# Designing a nanobody against a Grx4-family glutaredoxin

The target is a Grx4-family monothiol glutaredoxin from a Marinimicrobia bacterium: MVFIKGTKEMPMCGFSATVVNILNMYNLDYEFTNVLEDPNIRLKLSEFSNWPTIPQLFHNGELIGGCDITVELHNSGELKKIFEQ

The starting binder is a 119-residue nanobody: QVKLQESGGGLVQPGESLTLSCAVSVRIDDINLVGWYRQAPGKQREMVASINRDGLTFYLDSVKGRFTVSRDNTKNTVKLQMNSLKPEDTAIYYCNAAWRELLDDYSYWGQGTQVTVSS

Predicted starting complex, target first:
């Protein structure tokens, strides 16, 4: 699951666009939630994850990170290993 | 209020190189993410490369190894070095500057610069 501004086809910010472009490289069947549809989604998400910004990438119910962490994990090859588990 | 100006586009032969520049009207140190995007006729705009304030880069798979994004904080510019250009790289190239203030984010787009690689 990834929480983004916009959709997988039309990310609304560069941070969300970066994460979506990374995920598309892995040919994953991933779900997304557009937080712009309801401001309460962002508030509840930030309380749950203790993370204030969008995007937020989750794997198996756990927060992996936002944009910069996702890029770091992708560039190091660690993100591929996370998705193989 | 923030202005971005791309330059360096043009017409080249396959295999040649171009360097795009994006001049930014604010201090580039204050920008969290600068991205290069491209849009070919009839296609959606796609992110090609990005660089954050700390120098962390991302590249689209089809350009990785050929394109290099870099920051020059002294000249307040972001550059995209495009080597080994292919006809498939033909597009309008845009720079986008994004930053965060508290919980909000902001972004601004340049006007675009045309890159044409002859077939």
């Amino acid at each position: 699951m990834v929480f983004i501004k916009g959709t997988k086809e039309m990310p609304m910010c560069g941070f969300s666009a970066t994460v979506v472009n990374i995920l598309n490289m892995y040919n994953l069947d991933y779900e997304f939630t557009n937080v712009l549809e309801d401001p309460n989604i962002r508030l509840k998400l930030s309380e749950f994850s203790n993370w204030p910004t969008i995007p937020q990438l989750f794997h198996n119910g756990e927060l992996i990170g936002g944009c910069d962490i996702t890029v770091e994990l992708h560039n190091s090859g660690e993100l591929k290993k996370i998705f193989e588990q | 209020q923030v202005k971005l100006q791309e330059s360096g586009g043009g017409l080249v032969q396959p295999g040649e190189s171009l360097t795009l520049s994006c001049a930014v009207s604010v201090r580039i140190d204050d920008i969290n993410l600068v991205g290069w995007y491209r849009q070919a006729p009839g296609k959606q705009r796609e992110m090609v490369a990005s660089i954050n304030r700390d120098g962390l880069t991302f590249y689209l798979d089809s350009v990785k190894g050929r394109f290099t994004v870099s920051r020059d904080n002294t000249k307040n510019t972001v550059k995209l070095q495009m080597n080994s250009l292919k006809p498939e790289d033909t597009a309008i190239y845009y720079c986008n500057a994004a930053w965060r203030e508290l919980l909000d984010d902001y972004s601004y787009w340049g006007q675009g610069t045309q890159v044409t690689v002859s077939s």

The site centres on target helix residues G14, F15, T18, N21, I22 and M25. Target D68, V71, E72 and N75 form a second helical patch, and target loops add K5, C13 and P52 to I54, with helical R42 also taking part. All three nanobody binding loops (CDR1 to CDR3) and some framework residues make contact. Numbering is sequential along each chain and follows no antibody scheme.

All structures and binding outcomes here are computed, and none is measured. Each variant is compared with the parent sequence, the best design so far. Substitutions are always in the binder.

## Variant 1

Problem: Binder N32 in CDR1 rests on target F15, while F58 in CDR2 covers target T18, N21, I22 and M25. R100 in CDR3 touches target F15 and T53 and hydrogen-bonds to the I54 backbone. Does N32D/F58M/R100Y impair predicted binding?

Solution: Yes, predicted binding is impaired, and the parent sequence stays. No reliable bound structure emerges, so contacts cannot identify the cause.

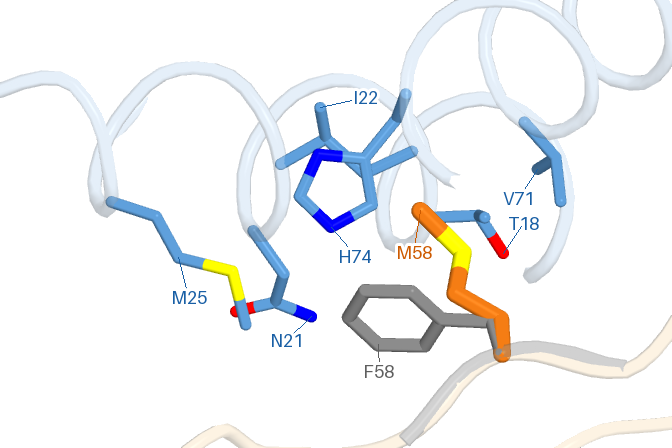
F58M laid onto the parent pose near target T18, N21, I22 and M25, with the old side chain gray, the new one orange and target residues blue. Dashes in these pictures mark polar contacts in a single prediction; some don't hold up in repeat predictions, and the text doesn't count them.

## Variant 2

Problem: Binder F58 covers the target helix around I22, and R100 meets target F15, T53 and I54. D105 in CDR3 touches target F15 and forms a salt bridge with K5. Is F58M/R100Y/D105S neutral for modelled binding?

Solution: No, it is predicted to be detrimental and is dropped. The binder's placement is uncertain, leaving the loss unexplained.

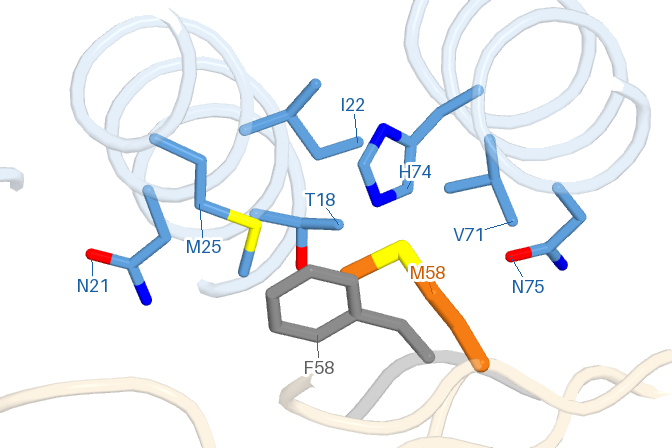
F58M beside target T18, N21, I22 and M25.

## Variant 3

Problem: Binder N32 and R100 both lie against target F15, and R100 also reaches target T53 and I54. Does N32D/R100Y hurt predicted binding?

Solution: No, it helps in the model, and this becomes the parent sequence. D32 and Y100 keep the same partners. An aromatic tyrosine may suit target F15, although the effects of the two substitutions cannot be separated. Variant 1 differs only by F58M, so methionine is costly in this background.

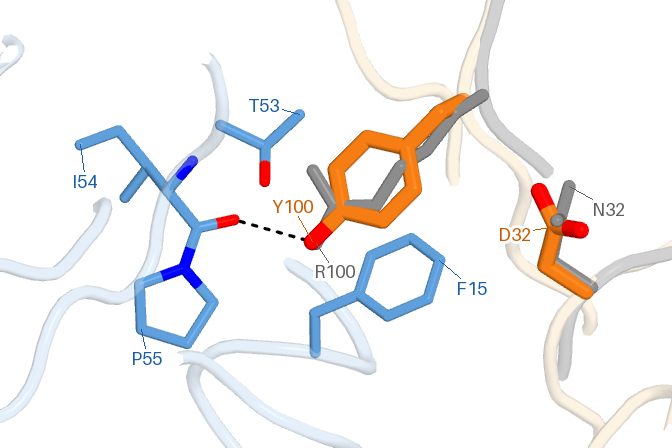
R100Y and N32D with target F15, T53, I54 and P55.

## Variant 4

Problem: Binder D32, Y100 and D105 surround target F15. Y100 also meets target T53 and I54, and D105 meets target K5 and C13. Is D32E/Y100K/D105E expected to impair binding?

Solution: Yes, computed binding weakens, and the parent sequence stands. There is no dependable pose to inspect. Both acids keep their charge, so their extra length or the lost aromatic ring may be responsible.

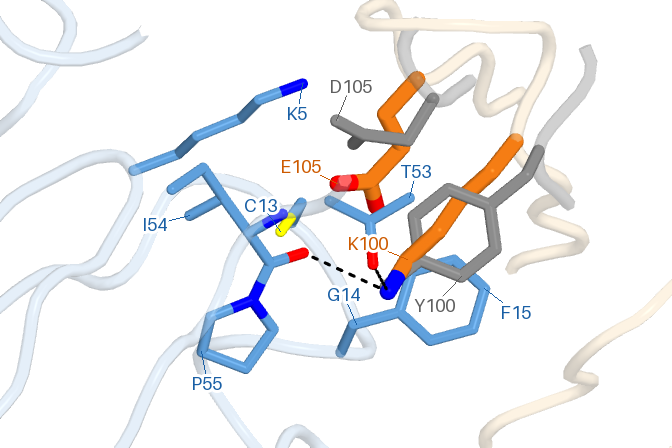
D105E and Y100K near target K5, F15, T53 and I54.

## Variant 5

Problem: Binder N52 in CDR2 hydrogen-bonds to target D68. L103 in CDR3 touches target P52 and bonds through its own backbone to target R42, while D105 pairs with target K5. Is N52R/L103A/D105N a neutral change in the model?

Solution: No, it is strongly detrimental to predicted binding and is discarded. No trustworthy complex results. Arginine could complement target D68 in charge but may be too long here, and the other substitutions may also contribute.

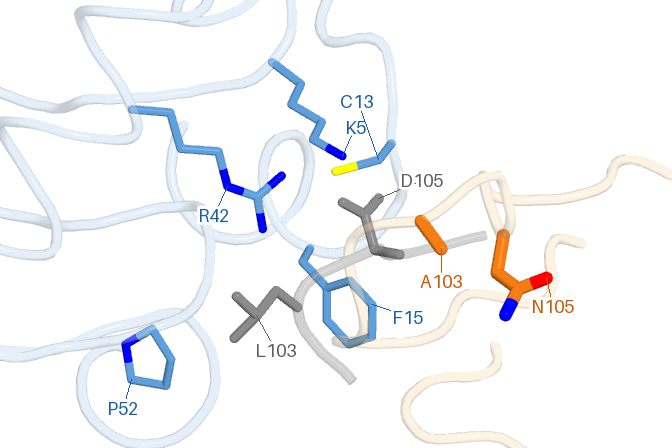
D105N and L103A overlaid on the parent pose near target K5, F15, R42 and P52.

## Variant 6

Problem: Binder S50 in CDR2 grazes target T18, and D105 contacts target K5, C13 and F15. Does S50R/D105S hurt computed binding?

Solution: Yes, predicted binding suffers badly, so neither is kept. The pose is unresolved, but crowding is plausible when a large arginine replaces a serine already within reach of the target helix.

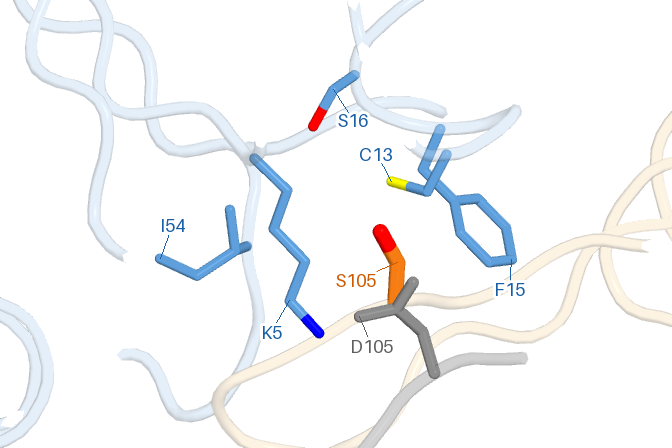
D105S overlaid on the parent pose near target K5, C13 and F15.

## Variant 7

Problem: Binder Y59 in CDR2 and S107 in CDR3 have no lasting target partners, whereas L103 meets target R42 and P52. Does Y59F/L103A/S107D impair modelled binding?

Solution: No, it improves predicted binding, and all three carry forward. D107 lies against target C13 and hydrogen-bonds to the G14 backbone. F59 brushes target M25, and binder framework residue M47 gains target A17. A103 keeps both contacts, suggesting that leucine's bulk is unnecessary. A carboxylate suits a backbone NH, making D107 a plausible but unproven source of the gain.

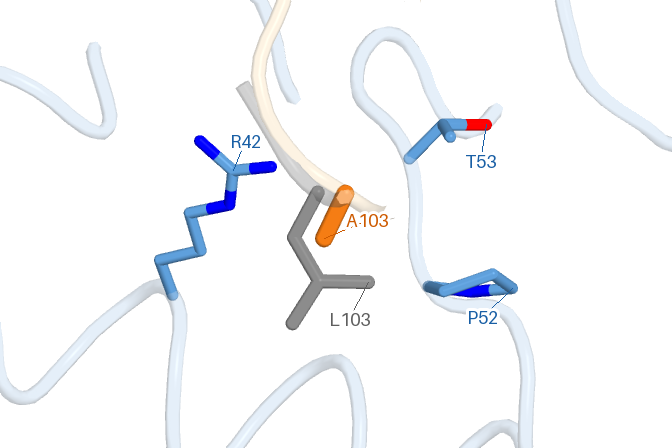
L103A beside target R42, P52 and T53.

## Variant 8

Problem: Binder L33 in CDR1 sits on target G14 and F15. F58 now covers target N21, I22, M25 and H74, and A103 meets target R42 and P52. Is L33I/F58L/A103I neutral as far as predicted binding goes?

Solution: No, the model finds it highly detrimental, and it is set aside. No pose is reliable. All three positions remain hydrophobic, which suggests that side-chain shape matters too.

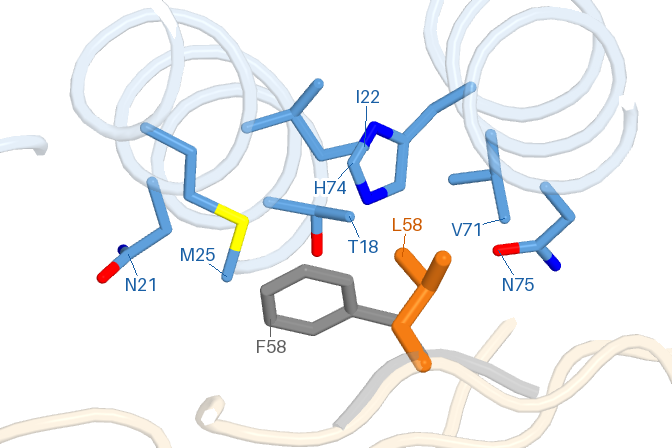
F58L placed on the parent pose near target N21, I22, M25 and H74.

## Variant 9

Problem: Binder L56 in CDR2 leans on target V71 and E72, while D107 engages target C13 and G14. Is L56V/D107E predicted to hurt binding?

Solution: Yes, it hurts in the model, and the parent sequence remains. V56 only skims target V71 and N75. E107 loses the hydrogen bond and lightly touches target M12, C13 and G14. Despite new framework contacts, binder D54 ends up near the like-charged target E72. Valine may be too short and glutamate too long for these positions.

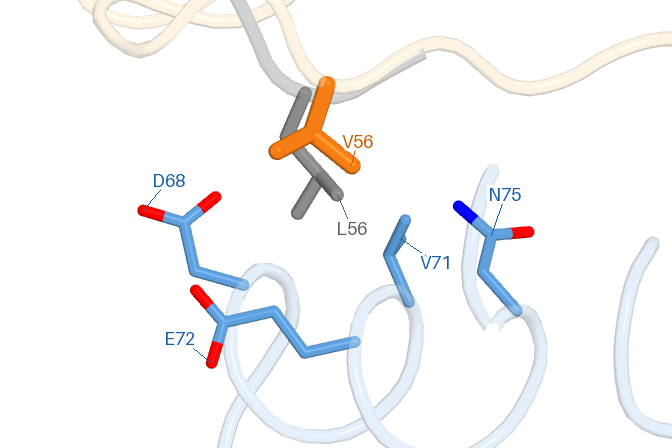
L56V near target D68, V71, E72 and N75.

## Variant 10

Problem: Binder L33 covers target G14 and F15, and T57 in CDR2 bonds through its backbone to target N75. Does L33S/T57R impair computed binding?

Solution: Yes, predicted binding declines, and the pair is dropped. R57 preserves the backbone bond, but S33 leaves target G14 and scarcely reaches F15. Lost hydrophobic packing at position 33 is the likelier cause.

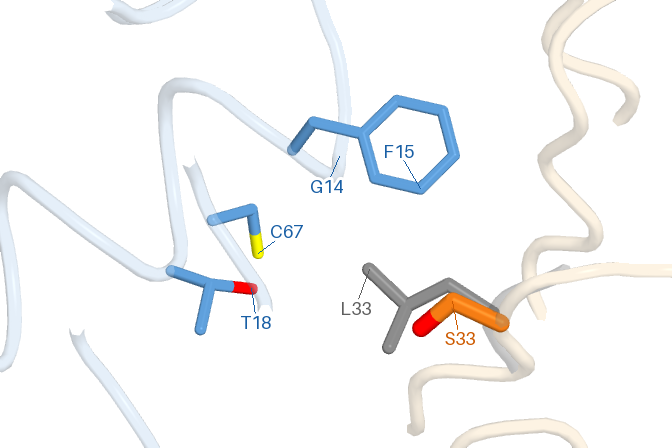
L33S with target G14, F15, T18 and C67.

## Variant 11

Problem: Binder F59 brushes target M25. D105 forms a salt bridge with target K5 and touches C13 and F15. Is F59I/D105S neutral for predicted binding?

Solution: Yes, it is about neutral in the model, and the parent sequence is retained. I59 still brushes target M25, while S105 hydrogen-bonds to target K5 and touches F15. The salt bridge appears dispensable here, which casts suspicion on S50R in variant 6, although that background differs.

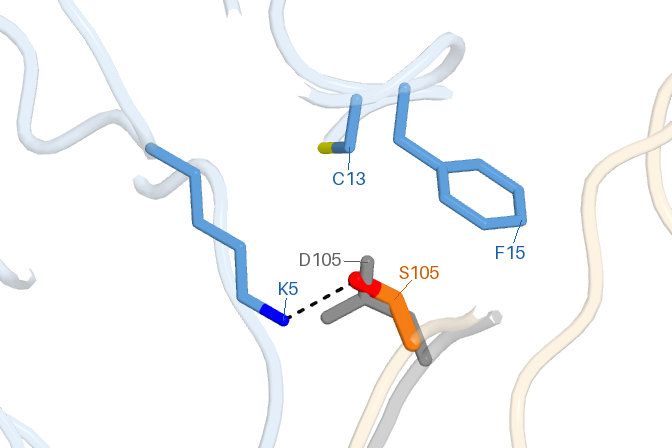
D105S beside target K5, C13 and F15.

## Variant 12

Problem: Binder N52 bonds to target D68, L56 rests on target V71 and E72, and D104 in CDR3 grazes target R42. Does N52K/L56Y/D104N hurt modelled binding?

Solution: Yes, predicted binding falls sharply, and the variant is discarded. It gives no credible pose. As in variant 5, a long cation at position 52 accompanies a large loss, hinting at limited room, but neither variant isolates it.

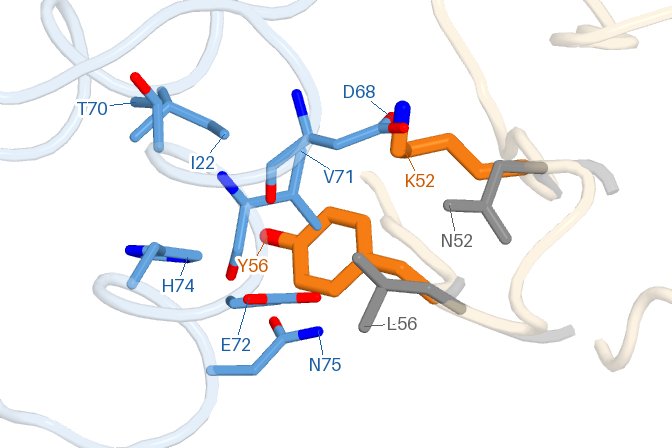
L56Y and N52K superimposed on the parent pose near target D68, V71 and E72.

## Variant 13

Problem: Binder I28 in CDR1 has no persistent target contact, W99 in CDR3 skims target F15, and D105 meets target K5, C13 and F15. Does I28L/W99L/D105S impair predicted binding?

Solution: No, computed binding improves, giving a new parent sequence. L28 stays off the target, L99 still skims target F15, and S105 hydrogen-bonds to target K5 while touching F15. Binder F58 trades target H74 for T18. These contacts do not clearly explain the gain.

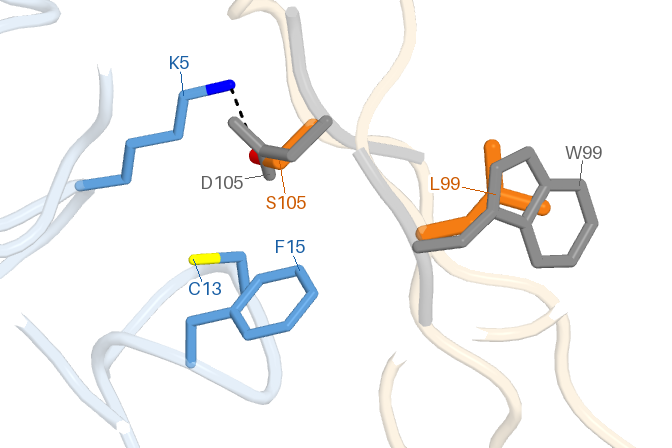
D105S and W99L with target K5, C13 and F15.

## Variant 14

Problem: Binder D54 in CDR2 lacks a stable target partner. F58 covers target T18, N21, I22 and M25, and F59 brushes target M25. Is D54G/F58M/F59I expected to be neutral for binding?

Solution: No, it is predicted to be beneficial, and all three are kept. G54 stays off the target, M58 keeps its partners except target M25, and I59 still brushes that residue. Binder M47 gains packing against target G14 and a backbone hydrogen bond to target N21, while binder S50 bonds to target T18.

The binder may be settling closer to the helix. Since F58M is costly in variant 1, either its effect depends on the background or the accompanying substitutions outweigh it.

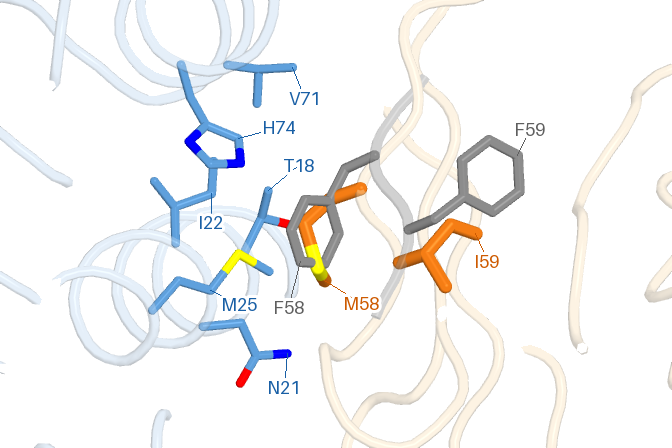
F58M and F59I near target T18, N21, I22 and M25.

## Variant 15

Problem: Binder M58 lies on target T18, N21 and I22, I59 grazes target M25, and A103 meets target R42 and P52. Does M58F/I59Y/A103L, which restores three starting residues, hurt predicted binding?

Solution: Yes, modelled binding is weaker, so the parent sequence holds. Y59 and L103 keep the same partners, and F58 adds target M25 and H74. However, binder M47 loses target G14, A17 and N21. In this background, the bulkier residues may hold the framework away from the helix.

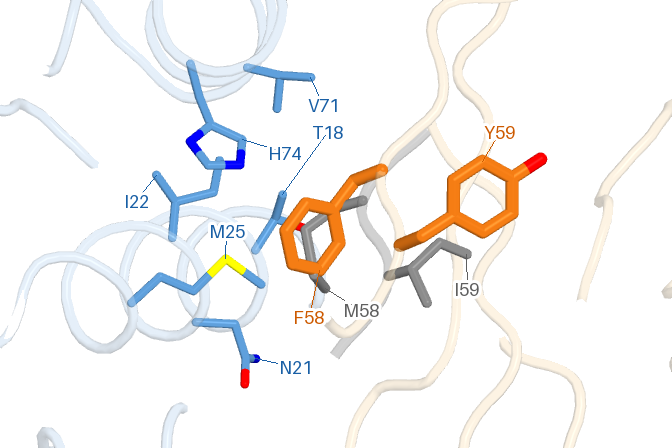
M58F and I59Y beside target T18, N21, I22, M25 and H74.

## Variant 16

Problem: Binder S50 bonds to target T18, Y100 engages target F15, T53 and I54, and D107 contacts target C13 and G14. Does S50Q/Y100I/D107L impair binding in the model?

Solution: Yes, predicted binding is severely impaired, and nothing carries forward. The bound geometry is uncertain. All three parent residues make hydrogen bonds, which isoleucine and leucine side chains cannot form, so lost polar contacts may contribute.

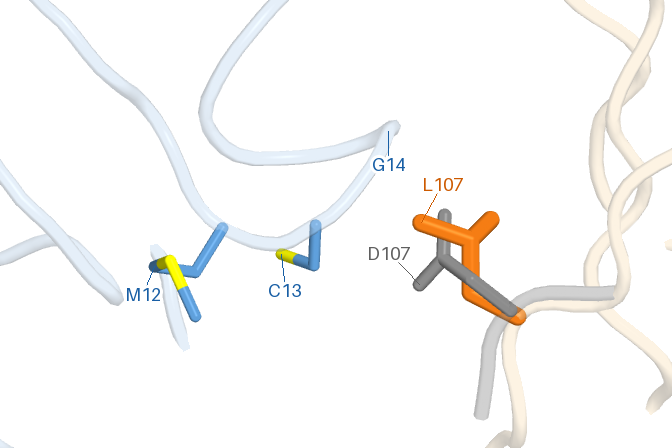
D107L laid over the parent pose near target M12, C13 and G14.

## Variant 17

Problem: Binder D29 in CDR1 and R53 in CDR2 make no sustained target contact, and L102 in CDR3 just reaches target T53. Is D29S/R53K/L102G neutral for computed binding?

Solution: Yes, predicted binding is essentially unchanged, and the parent sequence stays. S29 and K53 remain off the target, and G102 still grazes target T53. These peripheral side chains probably contribute little.

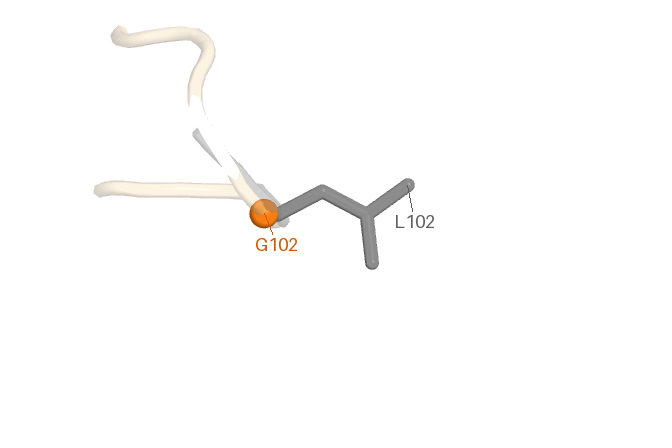
L102G, with no target residue close enough to be drawn.

## The resulting design

The best design overall is variant 14: QVKLQESGGGLVQPGESLTLSCAVSVRLDDIDLVGWYRQAPGKQREMVASINRGGLTMILDSVKGRFTVSRDNTKNTVKLQMNSLKPEDTAIYYCNAALYELADSYDYWGQGTQVTVSS

It carries I28L/N32D/D54G/F58M/Y59I/W99L/R100Y/L103A/D105S/S107D and is predicted to bind far better than the starting nanobody. Its interface is modelled with moderate confidence.

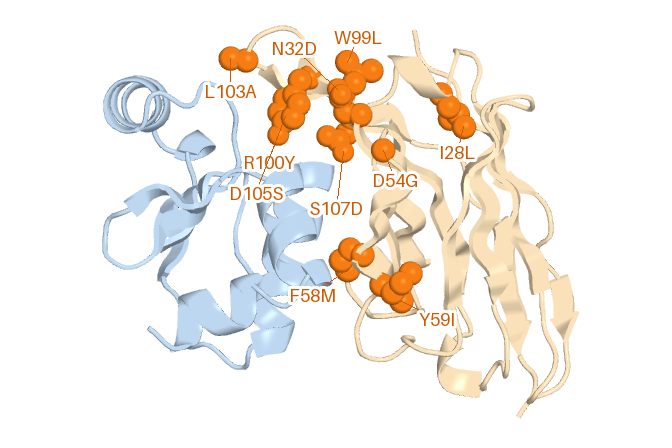
The final complex, with the target pale blue, the binder pale orange and side chains that differ from the start as orange spheres.

## What this target wants from a binder

The predictions favor enclosing target F15 with leucine at binder position 33, alanine at 98 and the D32/Y100 pair. Along the same target helix, they favor close contact from binder M47 and a small hydrogen-bonding serine at 50. Methionine at 58 is favored only in the later background, together with G54 and I59. On the second helical patch, binder N52 bonds to target D68, and leucine at 56 reaches target V71 and E72.

In CDR3, the predictions favor aspartate at 107 against target C13 and G14. Serine at 105 suffices for target K5, and binder D104 forms a salt bridge with target R42. Binder positions 57 and 103 hydrogen-bond through their backbones, and alanine is enough at 103.

The predictions disfavor variants that shrink binder L33 or L56, put long side chains at 50 or 52, or replace Y100 or D107. Each of these warnings comes from combined substitutions, so the cost of any single one remains an inference.